An exposed β-strand edge poses a mixed chemical problem: its backbone offers hydrogen bonds in a fixed geometry, while its side chains can place greasy and charged groups side by side. The site considered here, on ribonuclease P protein component 1 from Nitrosopumilus maritimus, sets valine and isoleucine among acidic and amide residues, which are costly to bury without polar partners. The binder is an antibody Fv. Nothing here is measured in a laboratory: the structures are predicted, and each effect is judged by computation.

Target sequence: MITADNITSHEFIGLNTEIVQSTNPQVIGLNGRIENETKSMFTINTENGMKSIAKSTSNWKFSIDSNDVIVEGSRIAKRPFDRIGGKA

Starting design: VH: EVQLVESGGGLVQPGRSLRLSCTASGFTFRHSAMDWVRQAPGKGLEWVAEIAVLGSFTHTEYAESVKGRFTISRDDSKSIVYLQMNSLRTEDTALYYCTRAHGLPGGIILNLYLEVWGKGTTVTVSS VL: DIQMTQSPSSVSASVGDRVTITCRASQSVYNKLNWYQQKPGKAPKLLIYKASNLESGVPSRFSGSGSGTDFTLTISSLQPEDFASYFCQQSRNYPKTFGGGTKVEME

The predicted pose of the binder on its target:
């Protein structure tokens, strides 16, 4: 069960997200449902099609358990298996 | 040990300005959420403002009663949270507490419970 | 804004009594309801977060229950150090709003 407290140790596929800060200002505000995740990338279904964005260049907003949670992308730039195992 | 120490309170006339400071120690200041909460003499608690920072990301929120008059800000190099209070009114008279909200490593959660409280600094707005 | 209605405004009680304080939100706050204790002349202290979780160091005689709009703080056997004011606070929506407080005082 995903919560605000465990989001950095959770699988992200199926969650909606928004980029709220980035080293690339052109992607700020980009949002959609995460359809795929690799070690370094999210693939996001946006209104303008599928986009693959590097995790570590951005801060990502999720709405989890009625809270807005902002996560540094560099803290989640691991494969889901490695992240969920508690080896951050 | 986490500590929050407020300063800058005083007696001022309506329409004037004050700036409150909250010096923080004992935690990673640069990615945290901090709030101001006030308590009028003999009254209950009223939330005033929140600033949440994660690296260069900044988010602020204000109570409706202070929007446009108060500004919350922070100086990460000094580990200080400020509350700039302009156009003060008699109903702003209160003890002002600095607080730190619950946080998590590598991220912030907006709008959470307030774990750490300072002792407060008194602001009196009187003709 | 979500309004928080706290009752009673005061209660007179003796050491050993069970004390119950209620808090009602004007709309659902799910479990985003917190309780604070404030002793005279002191800053508030977090007791309960997310409706029912005790903060570290809080005695087990304190408990919280409820979800949605109706919440309860219970002190199962009042101790001398528990005479204080208690405030509920929702953290579901900005602005964070507090209940009006309940003063627990010696009978």
């Amino acid at each position: 069960m995903i919560t605000a407290d465990n989001i950095t140790s959770h699988e992200f596929i199926g969650l909606n997200t928004e980029i709220v800060q980035s080293t690339n200002p052109q992607v700020i505000g980009l949002n959609g449902r995460i359809e795929n995740e690799t070690k370094s990338m999210f693939t996001i279904n946006t209104e303008n099609g599928m986009k693959s964005i590097a995790k570590s260049t951005s801060n990502w907003k999720f709405s989890i358990d009625s809270n807005d949670v902002i996560v540094e992308g560099s803290r989640i730039a691991k494969r889901p298996f490695d992240r969920i195992g508690g080896k951050a | 040990e986490v500590q929050l120490v407020e300063s800058g309170g005083g007696l001022v006339q309506p329409g004037r300005s004050l700036r409150l400071s909250c010096t923080a120690s004992g935690f990673t200041f640069r990615h945290s959420a901090m709030d101001w909460v006030r308590q009028a003499p003999g009254k209950g608690l009223e939330w005033v403002a929140e600033i949440a920072v994660l690296g260069s990301f900044t988010h602020t929120e204000y109570a409706e009663s202070v929007k446009g008059r108060f500004t919350i800000s922070r100086d990460d190099s000094k580990s200080i949270v400020y509350l700039q209070m302009n156009s003060l009114r008699t109903e702003d008279t209160a003890l002002y507490y600095c607080t730190r909200a619950h946080g998590l490593p590598g991220g912030i959660i907006l709008n959470l419970y307030l774990e750490v409280w300072g002792k407060g600094t008194t602001v009196t707005v009187s003709s | 804004d979500i309004q928080m209605t706290q009752s009673p405004s005061s209660v007179s009680a003796s050491v050993g009594d069970r004390v119950t304080i209620t808090c009602r939100a004007s709309q659902s706050v799910y479990n985003k309801l917190n309780w604070y204790q404030q002793k005279p002349g002191k800053a508030p202290k977090l007791l309960i977060y997310k409706a029912s979780n005790l903060e570290s160091g809080v005695p087990s005689r304190f408990s919280g229950s409820g979800s949605g709009t109706d919440f309860t703080l219970t002190i199962s056997s009042l101790q001398p150090e528990d005479f204080a004011s208690y405030f509920c606070q929702q953290s579901r929506n900005y602005p964070k709003t507090f209940g009006g407080g309940t003063k627990v005082e010696m009978e």

Binder residues carry the prefix H: (heavy chain) or L: (light chain), and target residues carry none. Numbering runs sequentially along each chain rather than following an antibody convention. Each candidate is made from and compared with the parent, the best design so far.

In the starting design, CDR-H3 lies along the target strand, with the backbones of H:G106, H:I108 and H:L110 hydrogen-bonded to those of E72, I70 and D68, respectively. From CDR-H2, H:L54 and H:F57 rest against I70 and its neighbours. The light chain meets the polar stretch from D65 to N67 and forms salt bridges with D65 and D5.

## Candidate 1

Binding to the target under the substitution of F to M at position H:57 is predicted to be impaired, though with some doubt. In the parent, this CDR-H2 ring lies against V20, Q21 and I70. A flexible methionine may cover that patch less well, but the candidate cannot be placed reliably on the target, so its contacts are unknown. The parent is retained.

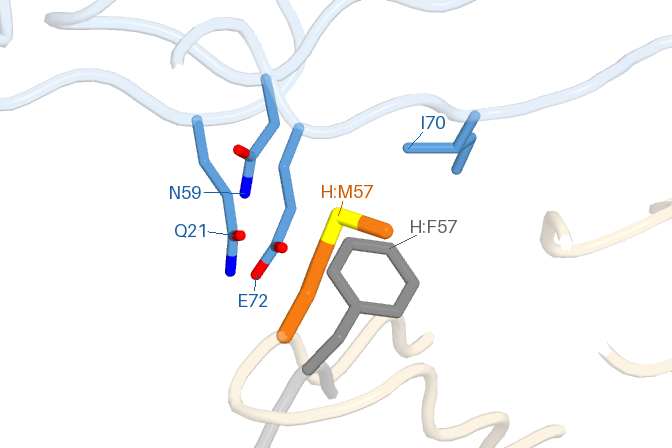
F to M at position H:57 near Q21, N59, I70 and E72, with the old binder laid onto the new pose, the old side chain gray, the new one orange and target residues blue. Only one of the repeated predictions is pictured each time, with dashes for its possible hydrogen bonds; the discussion ignores those that don't recur across predictions.

## Candidate 2

Combining H to N at position H:31, G to W at H:106, L to N at H:110 and K to Y at L:32 disfavors predicted binding. In the parent, H:H31 only grazes E72, whereas H:G106 and H:L110 pair with the target backbone and L:K32 forms a salt bridge with D65. No dependable pose emerges for the candidate. Disturbed strand pairing or the lost charge could be responsible, but no substitution can be singled out, and none is kept.

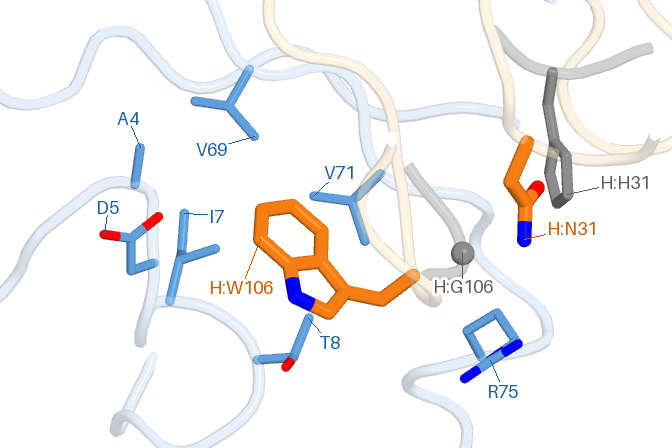
G to W at position H:106 and H to N at H:31, shown with target residues including T8, V69, V71 and R75.

## Candidate 3

With F to L at position H:57, H to K at H:102, K to H at L:32 and K to R at L:50, affinity is expected to stay about the same. H:L57 keeps the contact with I70 but not those with V20 and Q21, and H:K102 remains at the fringe of D5. L:H32 retains a hydrogen bond to the D65 backbone but lacks the salt bridge and the bond to N67. L:R50 still pairs with D5 and now bonds to N67.

Elsewhere, H:L104 reaches T8, H:N111 bonds to N67 and L:R92 bonds to S66, while L:Y30 leaves S66. Gains and losses appear to cancel, and the parent stands.

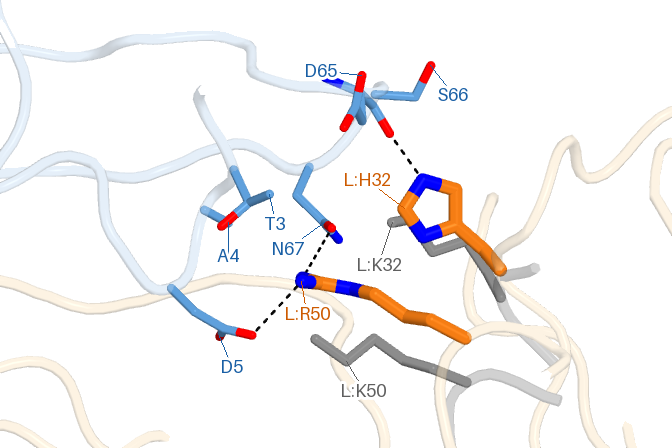
K to H at position L:32 and K to R at L:50, shown with target residues including D5, D65, S66 and N67.

## Candidate 4

Binding under L to I at position H:54, P to G at H:105, K to R at L:32 and R to K at L:92 is modelled as impaired. In the parent, H:L54 spans I70, V71 and E72, H:P105 skims R75, L:K32 engages D65 through N67, and L:R92 touches S66. The substitutions preserve charge but alter side-chain shape and loop flexibility, either of which might matter. The new pose is too uncertain to reveal a cause, and the set is dropped.

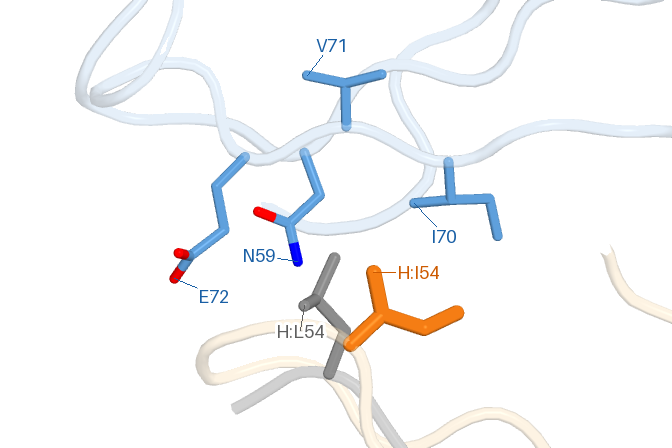
L to I at position H:54, shown with N59, I70, V71 and E72.

## Candidate 5

Introducing S to T at position H:56, L to Y at H:104, L to Q at H:112 and K to E at L:32 disfavors computed binding. The parent's H:S56 hydrogen-bonds to Q21, while H:L104 and H:L112 make only glancing contact with A4 and N67, respectively. Glutamate at L:32 puts a negative charge where lysine pairs with D65, so repulsion is plausible. That remains an inference, since the substitutions come together and yield no trustworthy pose. The parent is unchanged.

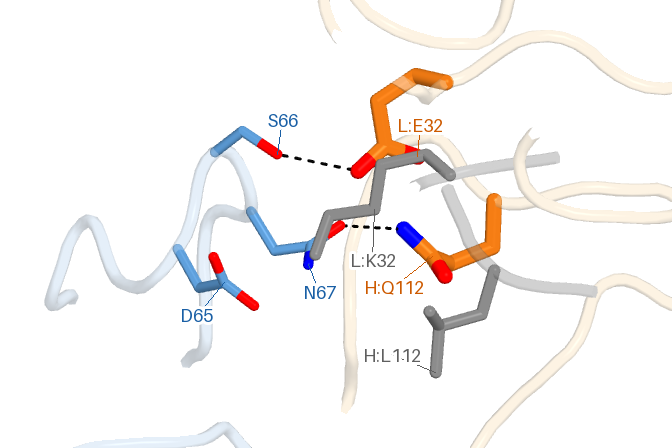
K to E at position L:32 and L to Q at H:112, shown with D65, S66 and N67.

## Candidate 6

In the event of T to V at position H:58, G to N at H:103, P to E at H:105 and R to K at L:92, predicted affinity stays roughly level. Positions H:58 and H:103 make no persistent target contact before or after, and L:K92 touches S66 as arginine does. H:E105 turns a marginal contact with R75 into a salt bridge, and H:R30 pairs with E72. These gains may be offset by the loss of the salt bridge from L:K32 to D65 and of the contact between L:Y30 and S66. The candidate is not adopted.

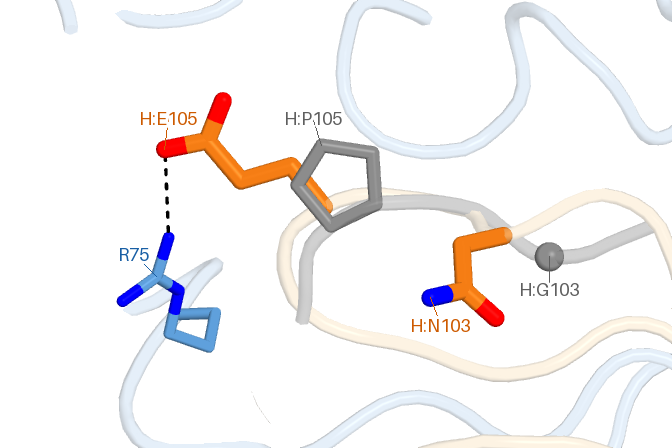
P to E at position H:105 and G to N at H:103, shown with R75.

## Candidate 7

Binding under S to D at position H:56 is predicted to be preserved. Serine hydrogen-bonds to Q21, whereas aspartate hardly reaches it. New hydrogen bonds join H:H31 to E72 and H:H102 to D5, while H:I108 loses its packing against I70 and L:R92 leaves S66. The serine's bond thus seems replaceable by small adjustments elsewhere. The parent keeps serine.

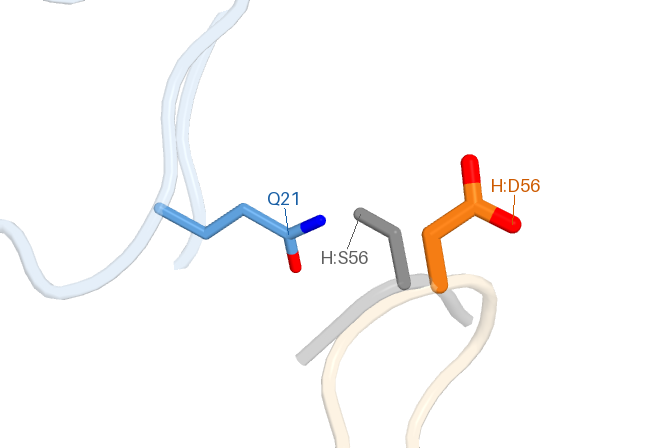
S to D at position H:56, shown with Q21.

## Candidate 8

The substitution of P to Y at position H:105, within CDR-H3, disfavors modelled binding. Proline only brushes R75, and the tyrosine variant has no reliable placement, so contacts do not explain the result. Because glutamate is tolerated here in candidate 6, a poor fit of the bulky ring seems more likely than a strict need for proline. Tyrosine is not carried forward.

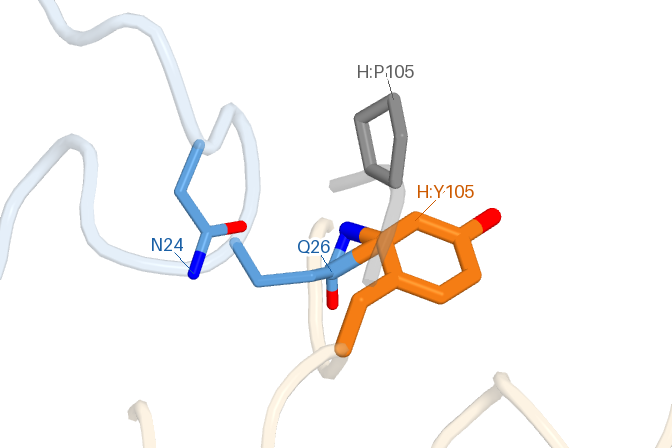
P to Y at position H:105, shown with N24 and Q26, with the old binder laid onto the new pose.

## Candidate 9

With L to S at position H:110, affinity for the target is expected to increase greatly. Leucine lies against D68 and pairs with it backbone to backbone; serine hydrogen-bonds to the D68 backbone and contacts V69. The pose also shifts: H:F57 moves from V20 and I70 to S22 and T23, H:T58 gains a backbone hydrogen bond to Q21, and H:I108 loses its backbone pairing with I70.

A small polar residue may let this version of the loop settle better beside the acidic D68, although the local effect cannot be separated from the wider shift. This candidate becomes the parent.

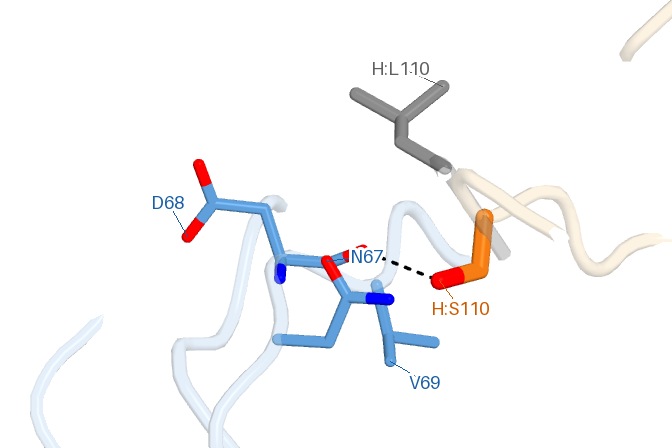
L to S at position H:110, shown with N67, D68 and V69.

## Candidate 10

Binding under L to F at position H:104, P to E at H:105, G to I at H:107 and S to L at H:110 is predicted to be slightly improved. Position H:104 moves its contact from A4 to D5, and H:105 exchanges contact with D5 for a backbone hydrogen bond to R75. H:I107 sets a branched hydrocarbon against T8 and V71, while backbone pairing with E72 passes from H:107 to H:G106. The restored H:L110 makes backbone hydrogen bonds with N67 and D68 and lies against D68 and I70.

The pose shifts again, returning H:F57 from S22 and T23 to V20 and I70. Serine is therefore not essential at H:110, and the preferred residue there may depend on the rest of the loop. No single substitution can take the credit, and all four pass into the new parent.

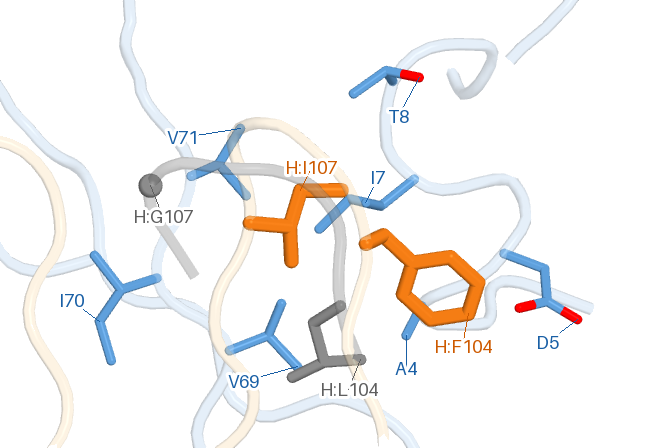
G to I at position H:107 and L to F at H:104, shown with target residues including A4, D5, T8 and V71, with the old binder laid onto the new pose.

## Candidate 11

The substitution of F to V at position H:104 has a neutral influence on predicted binding. Phenylalanine rests on D5, which the shorter valine scarcely meets. H:G106 trades its pairing with E72 for a backbone bond to R75, and H:I107 gains contact with V69. In CDR-H2, a backbone bond forms between H:F57 and Q21 as that between H:L54 and N59 disappears. The ring appears dispensable, but the parent retains it.

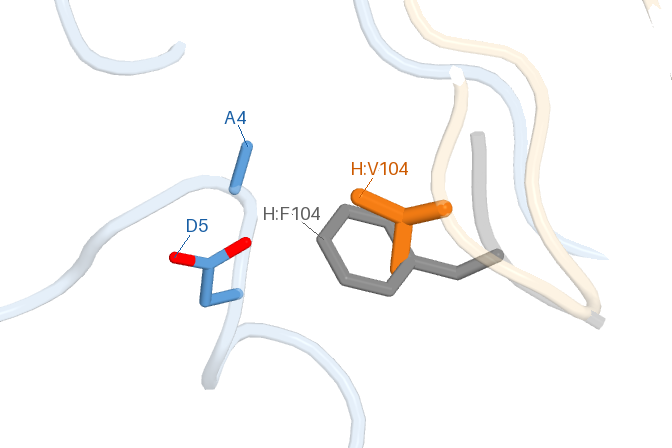
F to V at position H:104, shown with A4 and D5.

## Candidate 12

In the event of R to K at position L:92, computed affinity stays about the same. Arginine touches S66, whereas lysine finds no lasting partner. Contacts of H:I107 with V71 and of L:K32 with S66 also lapse. As in candidate 6, arginine seems unnecessary at this position, though it stays in the parent.

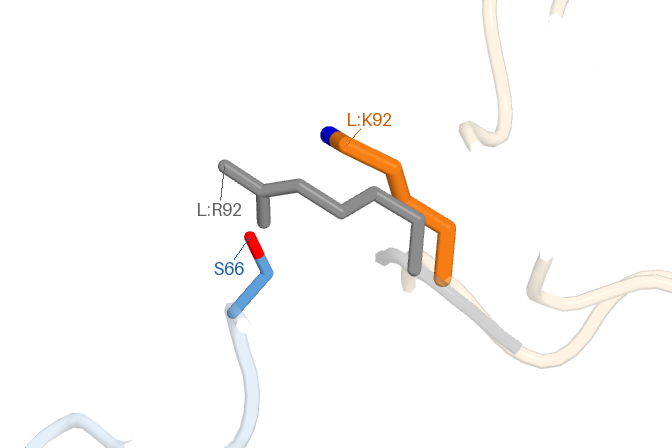
R to K at position L:92, shown with S66.

## Candidate 13

Binding under A to S at position H:101 is modelled as improved. Neither residue contacts the target consistently, so the interface contacts offer no explanation. A hydroxyl at the base of CDR-H3 might help hold the loop in shape, but this is conjecture. The substitution is carried into the new parent.

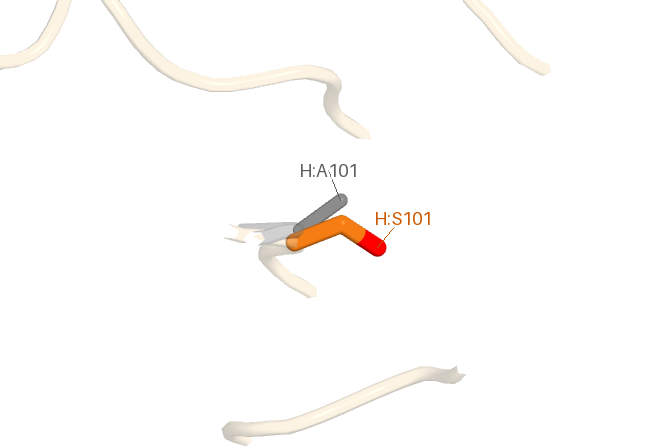
A to S at position H:101, with no target residue close enough to be drawn.

## Candidate 14

The substitution of L to Q at position H:54, within CDR-H2, has a neutral influence on computed binding. Leucine covers I70, V71 and E72 and has a backbone hydrogen bond to N59. Glutamine bonds to N59 and to the backbone of I70 and E72, and still leans on E72. Elsewhere, H:I107 and H:I108 lose their packing against V71 and I70, respectively, and L:K50 loses a salt bridge with D65. The added hydrogen bonds may balance these losses, and leucine is retained.

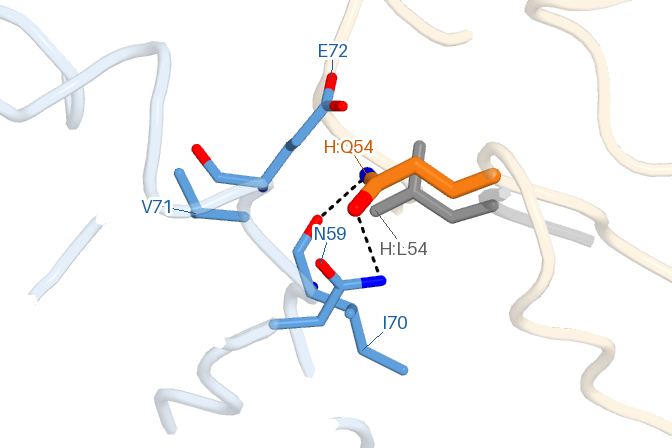
L to Q at position H:54, shown with N59, I70, V71 and E72.

## Final design and site preferences

The best design is candidate 13, which is predicted to bind far better than the start, with moderate confidence in its modelled interface. It carries A to S at position H:101, L to F at H:104, P to E at H:105 and G to I at H:107.

Final sequence: VH: EVQLVESGGGLVQPGRSLRLSCTASGFTFRHSAMDWVRQAPGKGLEWVAEIAVLGSFTHTEYAESVKGRFTISRDDSKSIVYLQMNSLRTEDTALYYCTRSHGFEGIIILNLYLEVWGKGTTVTVSS VL: DIQMTQSPSSVSASVGDRVTITCRASQSVYNKLNWYQQKPGKAPKLLIYKASNLESGVPSRFSGSGSGTDFTLTISSLQPEDFASYFCQQSRNYPKTFGGGTKVEME

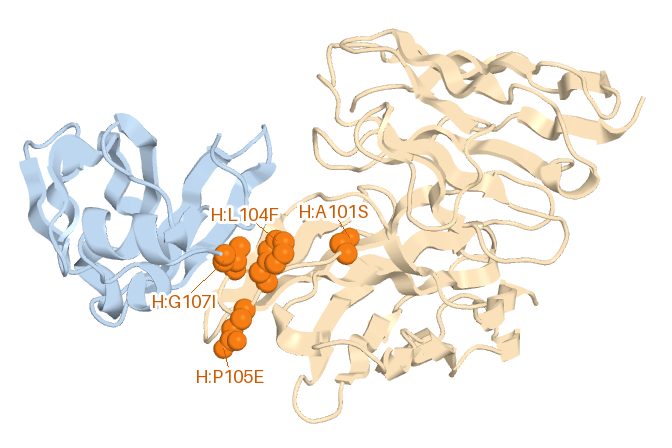
The whole final complex, with the target pale blue, the binder pale orange and side chains that differ from the start as orange spheres.

The predictions favor a CDR-H3 that pairs with the target strand, through the backbones of H:G106, H:I108 and H:L110 in the final design, while isoleucines at H:107 to H:109 cover V69 to V71. Serine is favored at H:101. At H:110, serine gives a large gain in the starting loop, yet leucine serves well alongside H:F104, H:E105 and H:I107, so these positions are best judged together.

Around this core, the modelled interface uses a hydrophobic residue at H:57 against I70, leucine or glutamine at H:54, and basic residues at L:32 and L:50 facing the aspartates. Aspartate at H:56, valine at H:104 and lysine at L:92 make little difference. The predictions argue against tyrosine at H:105 and, less firmly, methionine at H:57. Tyrosine, arginine and glutamate at L:32 also warrant caution, although each appears only within an unfavorable combination, and histidine there is tolerated in another.